# Fitting a nanobody to a bacterial Schlafen domain

How does a binder cover a greasy patch that is ringed by charges and bordered by exposed backbone? That is the problem posed by this site on a bacterial Schlafen AlbA-2 domain-containing protein, where a helix, a strand and nearby loops share one surface. Our binder is a 113-residue nanobody. All structures and binding effects here are model predictions, and experiments might show something different.

Target sequence: MIISALHTLIATGESLTLELKKSTAEKDRACRTLCAFANGGGGQVVFGVTPAGKIVGQMVTDRTLEELAQEFQGFEPPLFPQLQRVPVTVGMEVGLEVLLIRVERATHAPVSFRGIPCRSTPTS

Starting nanobody: QVQLVESGGGLVQPGRSLRLSCAASGYSRSILYAAWYRQAPGKQRELVASIILKKFIRYADSVKGRFTISRDNGKNTVYLQMNSLKPEDTAVYYCNVDSSDYWGQGTQVTVSS

Computed backbone of the complex, before any changes:
């Protein structure tokens, strides 16, 4: 994904198919949202963007991805999260990225996350 | 600039195996997420298998137990081992890495007697 497409996506705002999170520190809440998206029509969570739509980016390391993928094991039945990385420039910071996590509508709904069923209502 | 080249498809009899390869070139970073998709005529492209960091693997129910996704350490290459092939596996197979907007031409798999 090129940076202009990222800006276009963010401009659509949070919805039943899009949630914006400042960083992967919010990975638990993000997975609850992804669960809700999977029980609806699908959707994506964008890490490194504030709810107001400001791109702040984050460092995406192997540890970041490992911890995130560990959270994905909490989906029952399992989901197929798709990951996309978008390098971003924020001031003079180097190596910052936005991380997009997409899920399709679940074929075996309802999906739960860590034992809690999730409706298609986004959570912050 | 990123180029994806799928290979390894062919015409095979039911019950046989094929191994698909996906070579990613022009990619300056290590592949962290890889997936195989397939598209049969008149159908939407569907996710078949995905892998994160070589250890978080997911499969579509229709291929679980028959297909294995893997990737090569030190190369930007992703594989799909397809065993016990069925006529319903007939499709063009595409790979995608880091959910990029770039797609290759795919590789045709035809399972027919």
């Amino acid at each position: 994904m090129i940076i202009s497409a990222l800006h276009t996506l963010i401009a659509t705002g949070e919805s039943l198919t899009l949630e914006l999170k400042k960083s992967t520190a919010e990975k638990d809440r993000a997975c609850r949202t992804l669960c809700a998206f999977a029980n609806g029509g699908g959707g994506q969570v964008v890490f490194g963007v504030t709810p107001a739509g400001k791109i702040v980016g984050q460092m995406v390391t192997d540890r970041t991805l490992e911890e995130l993928a560990q959270e994905f094991q909490g989906f029952e039945p399992p989901l197929f999260p798709q990951l996309q990385r978008v390098p971003v420039t924020v001031g003079m910071e180097v190596g910052l990225e936005v991380l997009l996590i997409r899920v399709e509508r679940a074929t075996h709904a309802p999906v739960s996350f860590r034992g809690i069923p999730c409706r298609s209502t986004p959570t912050s | 600039q990123v180029q994806l080249v799928e290979s390894g498809g062919g015409l095979v009899q039911p019950g046989r195996s094929l191994r698909l390869s996906c070579a990613a070139s022009g990619y300056s970073r290590s592949i962290l997420y890889a997936a195989w998709y397939r598209q049969a005529p008149g159908k939407q492209r569907e996710l078949v298998a995905s892998i994160i960091l070589k250890k978080f693997i997911r499969y579509a129910d229709s291929v679980k137990g028959r297909f294995t996704i893997s990737r090569d350490n030190g190369k930007n290459t992703v594989y799909l081992q397809m065993n016990s092939l069925k006529p319903e596996d007939t499709a063009v197979y595409y790979c995608n890495v880091d959910s990029s907007d770039y797609w290759g031409q795919g590789t045709q798999v035809t399972v027919s007697s």

Numbering runs sequentially along each chain, without an antibody numbering scheme. Every edit is to the nanobody, and each design is built on and compared with the current lead, initially the starting sequence.

## CDR2 on the helix and neighbouring loop

Design 1. Can p.Leu53Gly be regarded as beneficial for predicted binding?

Result: No, it is predicted to be detrimental. The binder's Leu53 rests against Leu65 and Glu66 on the target helix. Glycine removes that nonpolar cover and loosens the backbone, and the variant has no reliable pose.

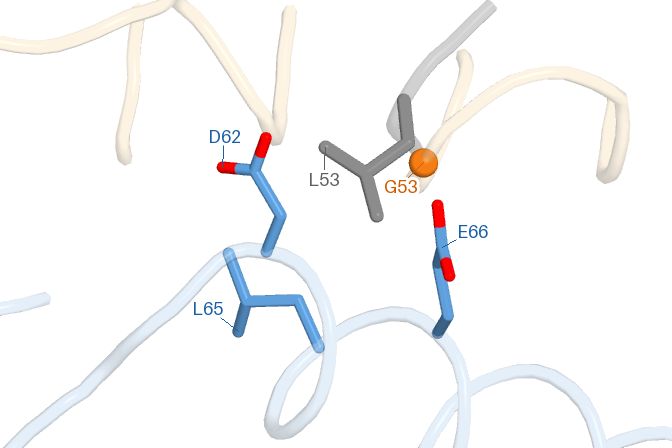
The p.Leu53Gly edit beside target Asp62, Leu65 and Glu66, with the old side chain gray, the new one orange and target residues blue. Each close-up shows one of several predicted models, with close polar atoms joined by dashes; the description keeps to bonds found in a majority of the models.

Design 2. Is the p.Arg58Met variant a stronger predicted binder than the current lead?

Result: No, it is computed to be about equivalent. Arginine lies against target Phe80, and methionine keeps that contact while also reaching Pro81. The positive charge seems dispensable here. The lead stays unchanged.

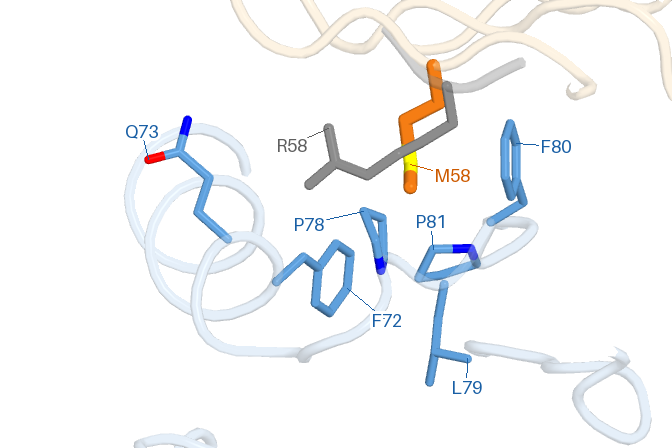
The p.Arg58Met edit near target Pro78, Phe80 and Pro81.

## CDR3 at the strand, CDR2 along the helix

Design 3. What is the modelled binding outcome of p.Lys55Tyr + p.Ser100Asn + p.Asp101Trp?

Result: Severely impaired predicted binding. In the lead, Lys55 forms a salt bridge with target Glu66, Ser100 grazes target Gln84, and Asp101 hydrogen-bonds to the backbone of target Met1. Bulky aromatics replace two charged partners, and no dependable pose emerges. The blame cannot be divided among the edits.

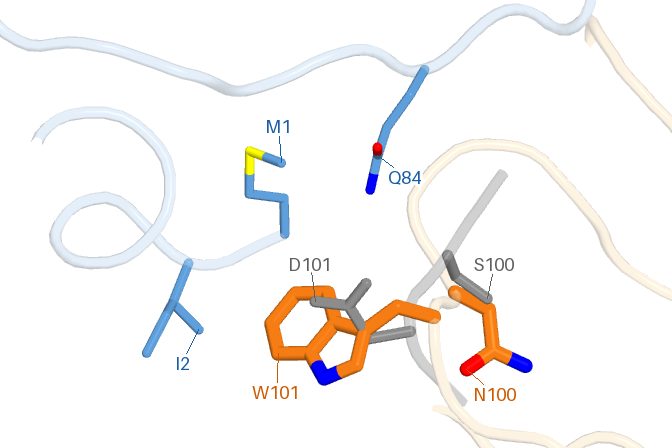
The p.Ser100Asn and p.Asp101Trp edits, overlaid on the earlier pose near target Met1, Ile2 and Gln84.

Design 4. Is the p.Asp98Lys variant expected to bind less well than the current lead?

Result: Yes, far less well in the model. Asp98 only brushes the target strand from Leu83 to Arg85. Lysine would bring a positive charge near that arginine, so repulsion is plausible, though the variant's pose is too uncertain to show it.

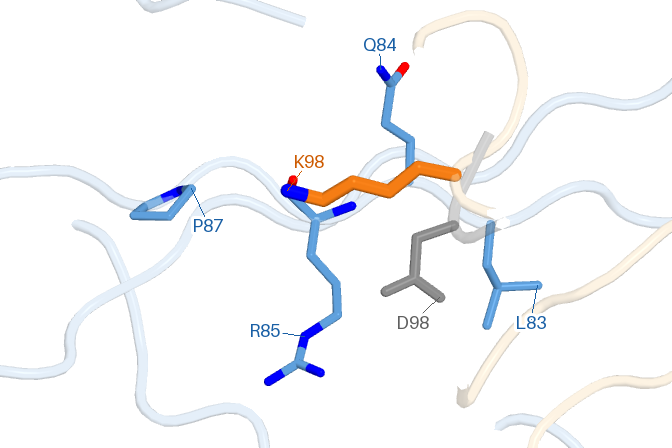
The p.Asp98Lys edit, overlaid on the earlier pose beside target Leu83, Gln84 and Arg85.

Design 5. Is p.Phe56Trp bad news for predicted binding?

Result: Yes, the prediction is bad news. Phe56 lies along target Ala69, Gln70 and Gln73. Tryptophan's larger ring may fit this stretch of helix poorly, but its placement is unresolved.

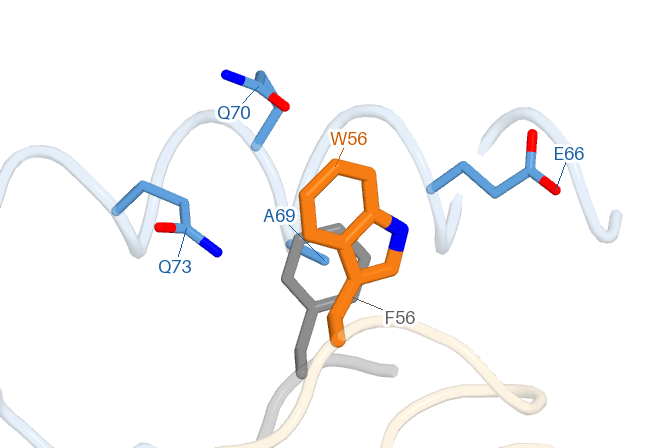
The p.Phe56Trp edit beside target Ala69, Gln70 and Gln73.

Design 6. Which way does predicted affinity move with p.Ser100Arg?

Result: Sharply downward in the model. Ser100 hardly reaches target Gln84, so lost contacts explain little. A long, positive side chain may be hard to accommodate here, and the variant finds no convincing pose.

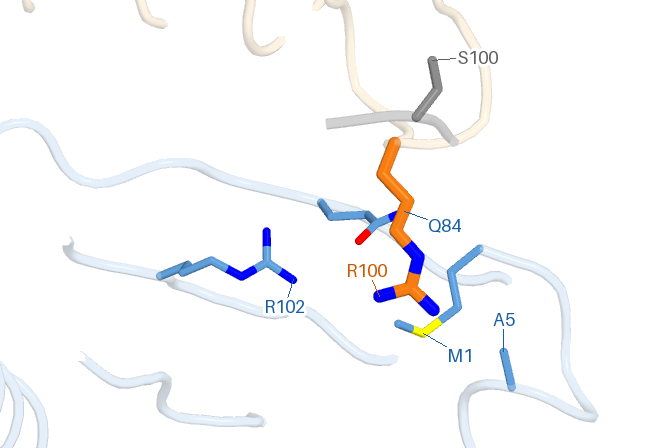
The p.Ser100Arg edit, overlaid on the earlier pose near target Met1, Gln84 and Arg102.

Design 7. Does the model count p.Leu53Ser + p.Tyr59Phe + p.Asp98Tyr as beneficial?

Result: No, it is predicted to be detrimental. The binder gives up leucine's cover of the helix, a hydroxyl on a residue skimming target Phe80, and the negative charge near target Arg85. With no trustworthy pose, these effects cannot be separated.

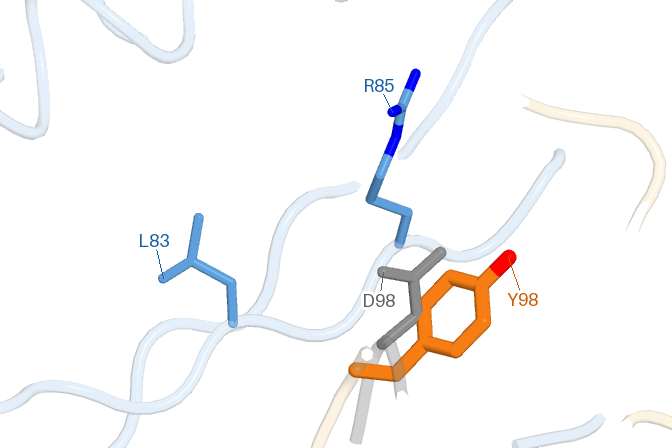
The p.Asp98Tyr edit beside target Leu83 and Arg85.

## The nonpolar patch and its rim

Design 8. Does p.Ile52Ala give a stronger predicted binder than the current lead?

Result: No, the computed binding is much weaker. Ile52 nestles among target Ala69, Phe72 and Leu83, bridging helix and strand. Alanine is probably too short to fill that space, and the pose becomes uncertain.

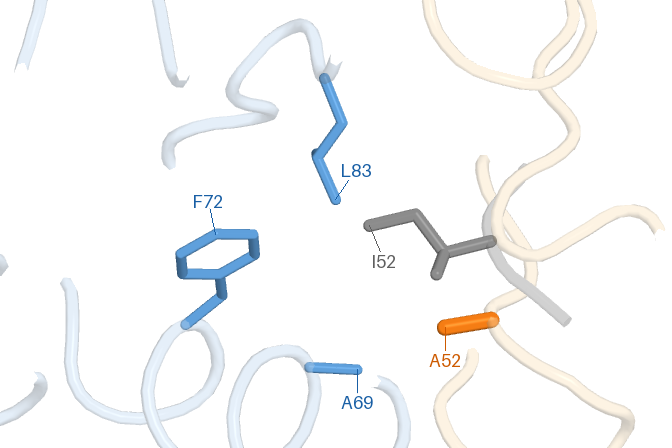
The p.Ile52Ala edit among target Ala69, Phe72 and Leu83.

Design 9. How would we characterise the computed outcome of p.Leu32Gly?

Result: Greatly improved predicted binding. In CDR1, Leu32 presses on target Leu65 and Arg85, whereas glycine scarcely meets them. Elsewhere, the binder's Leu47 gains contact with target Gln82, and its Ile52 loses contact with target Leu83. Relief of crowding or a more accommodating loop could explain the gain. Gly32 is carried forward in the new lead.

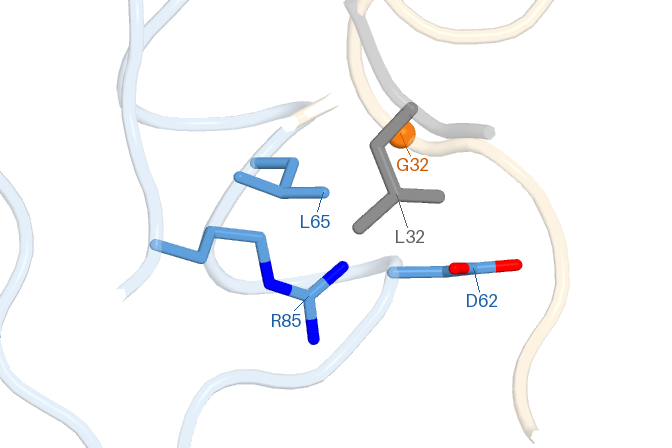
The p.Leu32Gly edit near target Asp62, Leu65 and Arg85.

Design 10. Does the p.Arg58Lys variant bind less well than the current lead in the model?

Result: Yes, it is predicted to bind much less well. In this lead, Arg58 touches target Pro78 and Phe80 and hydrogen-bonds to the backbone of target Leu79. Lysine retains only Phe80. The binder's Leu47 also leaves target Gln82, while its Lys55 gains packing against target Glu66. Since methionine was tolerated earlier, the missing hydrogen bond is unlikely to be the whole explanation.

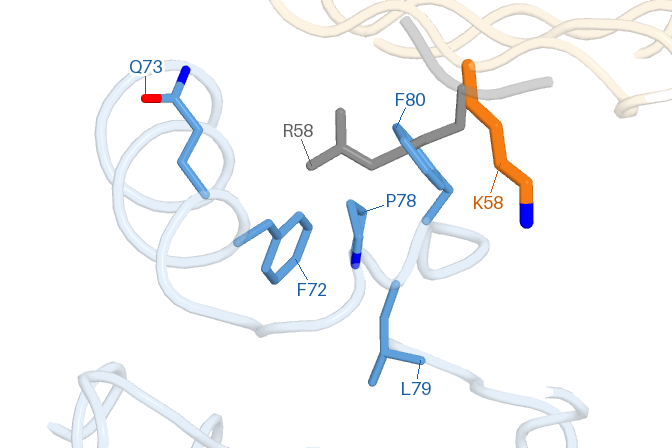
The p.Arg58Lys edit beside target Pro78, Leu79 and Phe80.

Design 11. Should we expect p.Tyr33Pro to be bad news for binding?

Result: Yes, the prediction is very bad news. Tyr33 sits against target Gln82 and Leu83. Proline removes the aromatic ring, restricts the backbone and lacks an amide hydrogen, any of which might contribute. No credible pose remains.

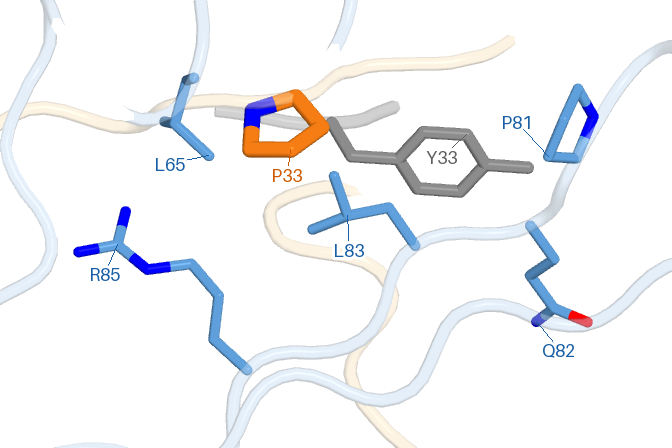
The p.Tyr33Pro edit near target Gln82 and Leu83.

Design 12. Where does predicted affinity go with p.Leu53Gly, now alongside Gly32?

Result: Downward, according to the model. Leu53 now spans target Asp62, Leu65 and Glu66, while glycine makes no lasting contact. The binder's Leu47 also loses target Gln82. A penalty in both backgrounds suggests that this leucine provides useful packing.

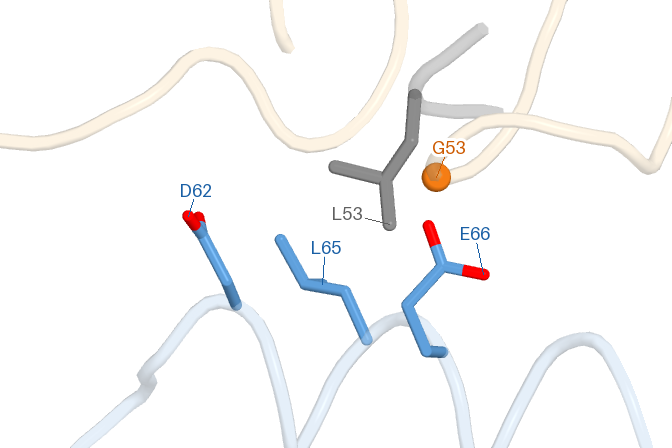
The p.Leu53Gly edit beside target Asp62, Leu65 and Glu66.

## Across the helix, loop and strand

Design 13. Can p.Ile57Thr + p.Arg58Gln + p.Ser99Gly be considered beneficial in the model?

Result: Yes, it is predicted to be highly beneficial. Neither residue at binder position 57 holds a steady contact. Gln58 keeps target Phe80 but gives up Pro78 and the bond to Leu79, so those seem optional. Ser99 only grazed target Met1 and Gln84 in the preceding lead, whereas Gly99 hydrogen-bonds through its backbone to Gln84. Glycine may let CDR3 settle against the strand, but no edit can be credited alone. All three enter the new lead.

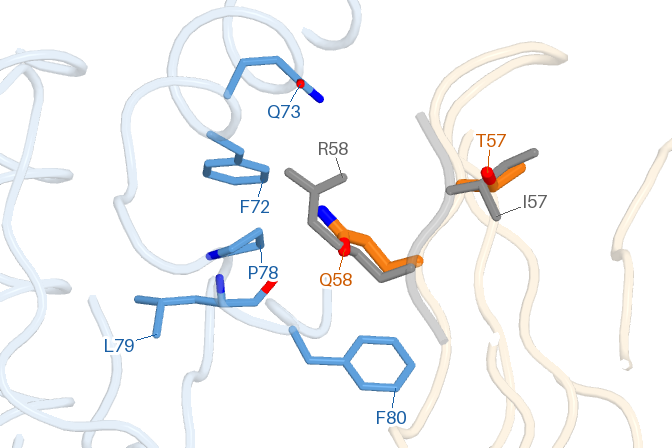
The p.Ile57Thr and p.Arg58Gln edits near target Pro78, Leu79 and Phe80.

Design 14. Is p.Tyr33Leu + p.Ile52Phe + p.Phe56Leu a stronger predicted binder than the current lead?

Result: No, it is computed to be weaker. Leu33 adds target Gln82 to its Leu83 contact, Phe52 reaches target Leu68 as well as isoleucine's partners, and Leu56 trades target Ala69 for Phe72. The pose shifts: binder Ser30 and Gln58 gain hydrogen bonds to target Asp62 and Gln82, respectively. Meanwhile, binder Leu47 loses target Phe80 and Gln82, and binder Leu53 loses target Asp62. The new contacts apparently do not repay the disruption.

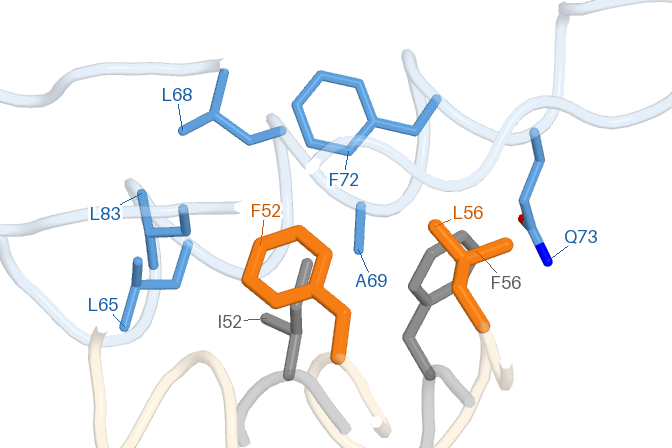
The p.Ile52Phe and p.Phe56Leu edits among target Leu68, Ala69, Phe72 and Leu83.

Design 15. What binding outcome is modelled for p.Arg29Val + p.Leu53Ile + p.Gly99Gln?

Result: Heavily impaired predicted binding. Arg29 forms a salt bridge with target Glu97, despite lying near the like-charged target Arg85, and valine holds no contact. Ile53 keeps leucine's partners. Gln99 retains the backbone bond and adds packing along target Gln82 to Gln84, and binder Ser50 gains target Phe80. However, binder Asp98 loses its salt bridge and backbone bond with target Arg85, and binder Asp101 releases target Met1. These polar losses may outweigh the added packing.

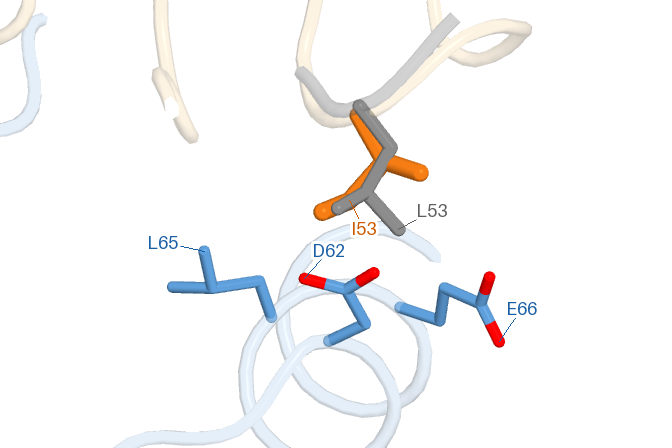
The p.Leu53Ile edit beside target Asp62, Leu65 and Glu66.

## CDR1 beside the strand

Design 16. Is p.Tyr33Arg predicted to bind less well than the current lead?

Result: Yes, far less well in the model. Both side chains touch target Leu83, but the binder's Leu47 loses target Gln82. A charged group is probably a poor substitute for an aromatic ring beside this nonpolar residue.

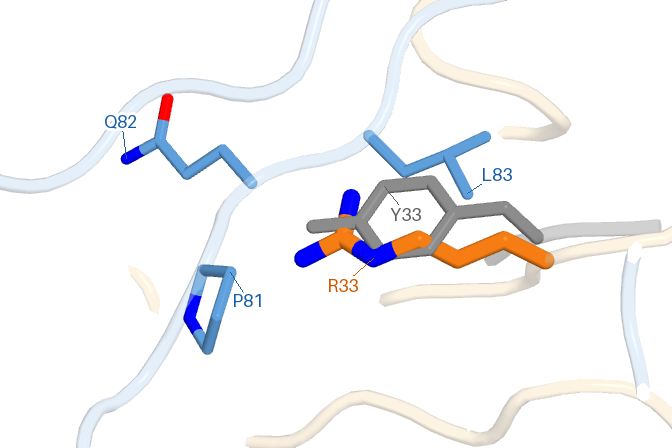
The p.Tyr33Arg edit near target Pro81, Gln82 and Leu83.

Design 17. Does the model see p.Arg29His + p.Tyr33Leu + p.Gly99Phe as bad news for binding?

Result: Yes, it predicts very bad news. His29 lacks the salt bridge to target Glu97, while Leu33 maintains contact with target Leu83. Phe99 leans on target Gln82 and Leu83 but forfeits the backbone bond to Gln84. Binder Asp98 loses its backbone bond to target Arg85, and binder Leu47 loses target Gln82. As in design 15, positions 29 and 99 change together, so either could be responsible.

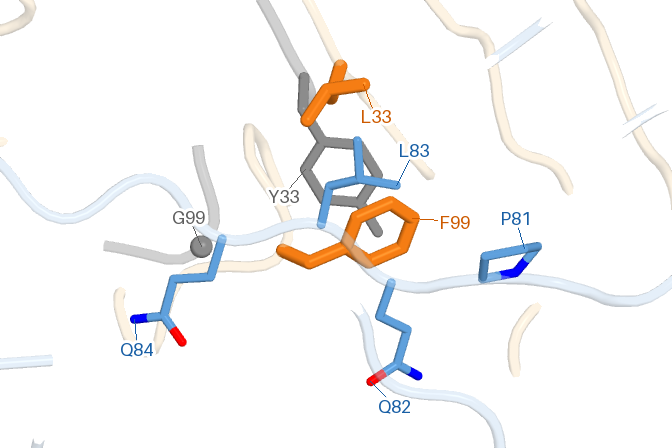
The p.Tyr33Leu and p.Gly99Phe edits beside target Gln82, Leu83 and Gln84.

Design 18. In which direction does computed affinity move with p.Gly32Arg + p.Tyr33Arg + p.Tyr59Gln?

Result: Steeply downward in the model, with no secure pose. Arg32 restores bulk and adds positive charge near target Arg85, while Gln59 replaces a ring that only skims target Phe80. Arg33 is already costly alone, so the other edits' effects remain unclear.

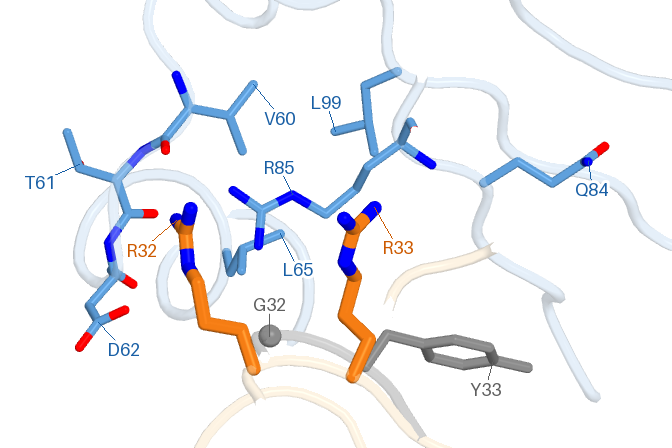
The p.Gly32Arg and p.Tyr33Arg edits, overlaid on the earlier pose near target Asp62, Leu65 and Arg85.

Design 19. Can p.Tyr33Gly be regarded as beneficial for modelled engagement of the target?

Result: No, it is predicted to be detrimental. Glycine gives up tyrosine's contact with target Leu83. Its penalty is milder than arginine's, suggesting that a gap here is easier to bear than a positive charge.

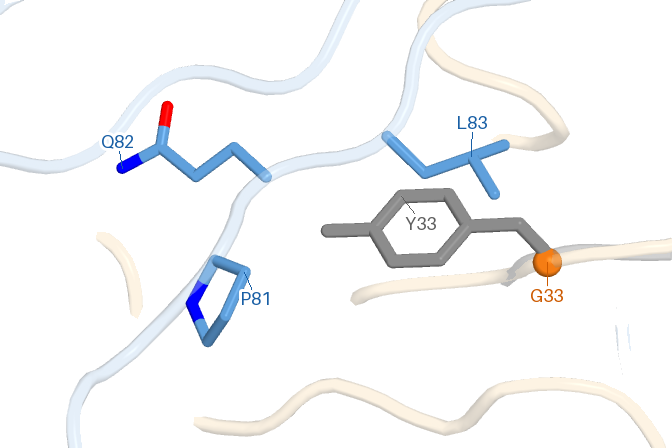
The p.Tyr33Gly edit near target Pro81, Gln82 and Leu83.

## What this target wants from a binder

The best overall is design 13, carrying p.Leu32Gly + p.Ile57Thr + p.Arg58Gln + p.Ser99Gly. It is predicted to bind far better than the starting nanobody, with a confidently modelled interface.

Final nanobody: QVQLVESGGGLVQPGRSLRLSCAASGYSRSIGYAAWYRQAPGKQRELVASIILKKFTQYADSVKGRFTISRDNGKNTVYLQMNSLKPEDTAVYYCNVDGSDYWGQGTQVTVSS

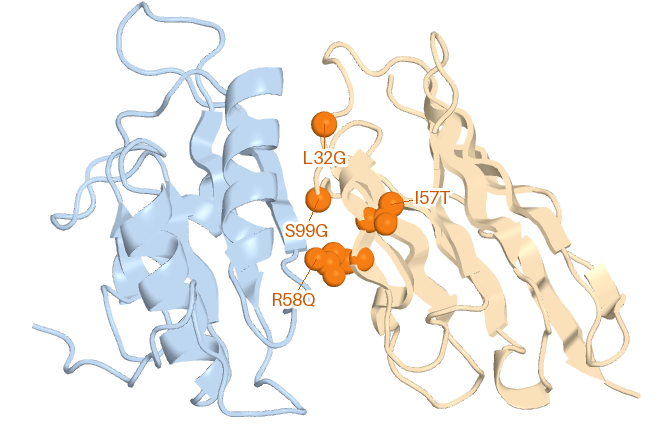
The final complex, with the target pale blue, the binder pale orange and side chains that differ from the start shown as orange spheres.

The predictions favor nonpolar side chains of well-matched size at the centre. The binder's Ile52 covers target Leu65, Ala69, Phe72 and Leu83, with its Leu53 and Phe56 along the helix and its Tyr33 on target Leu83. Binder Leu47 and the neutral Gln58 meet target Phe80.

Around that core, the favored design keeps complementary polar groups. Binder Arg29 pairs with target Glu97, and binder Asp98 with target Arg85. The binder's Gly99, Asp101 and Asp61 hydrogen-bond to target Gln84, the Met1 and Ile2 backbone, and His108, respectively. Glycine is favored at binder position 32, while the evidence for it at 99 comes only from combined edits.

The predictions argue against shrinking binder positions 33, 52 or 53, placing proline at 33 or tryptophan at 56, and introducing lysine at 58 or 98 or arginine at 33 or 100. They favor a close core fit with the polar links along the strand intact, even when a bulkier side chain offers more contact.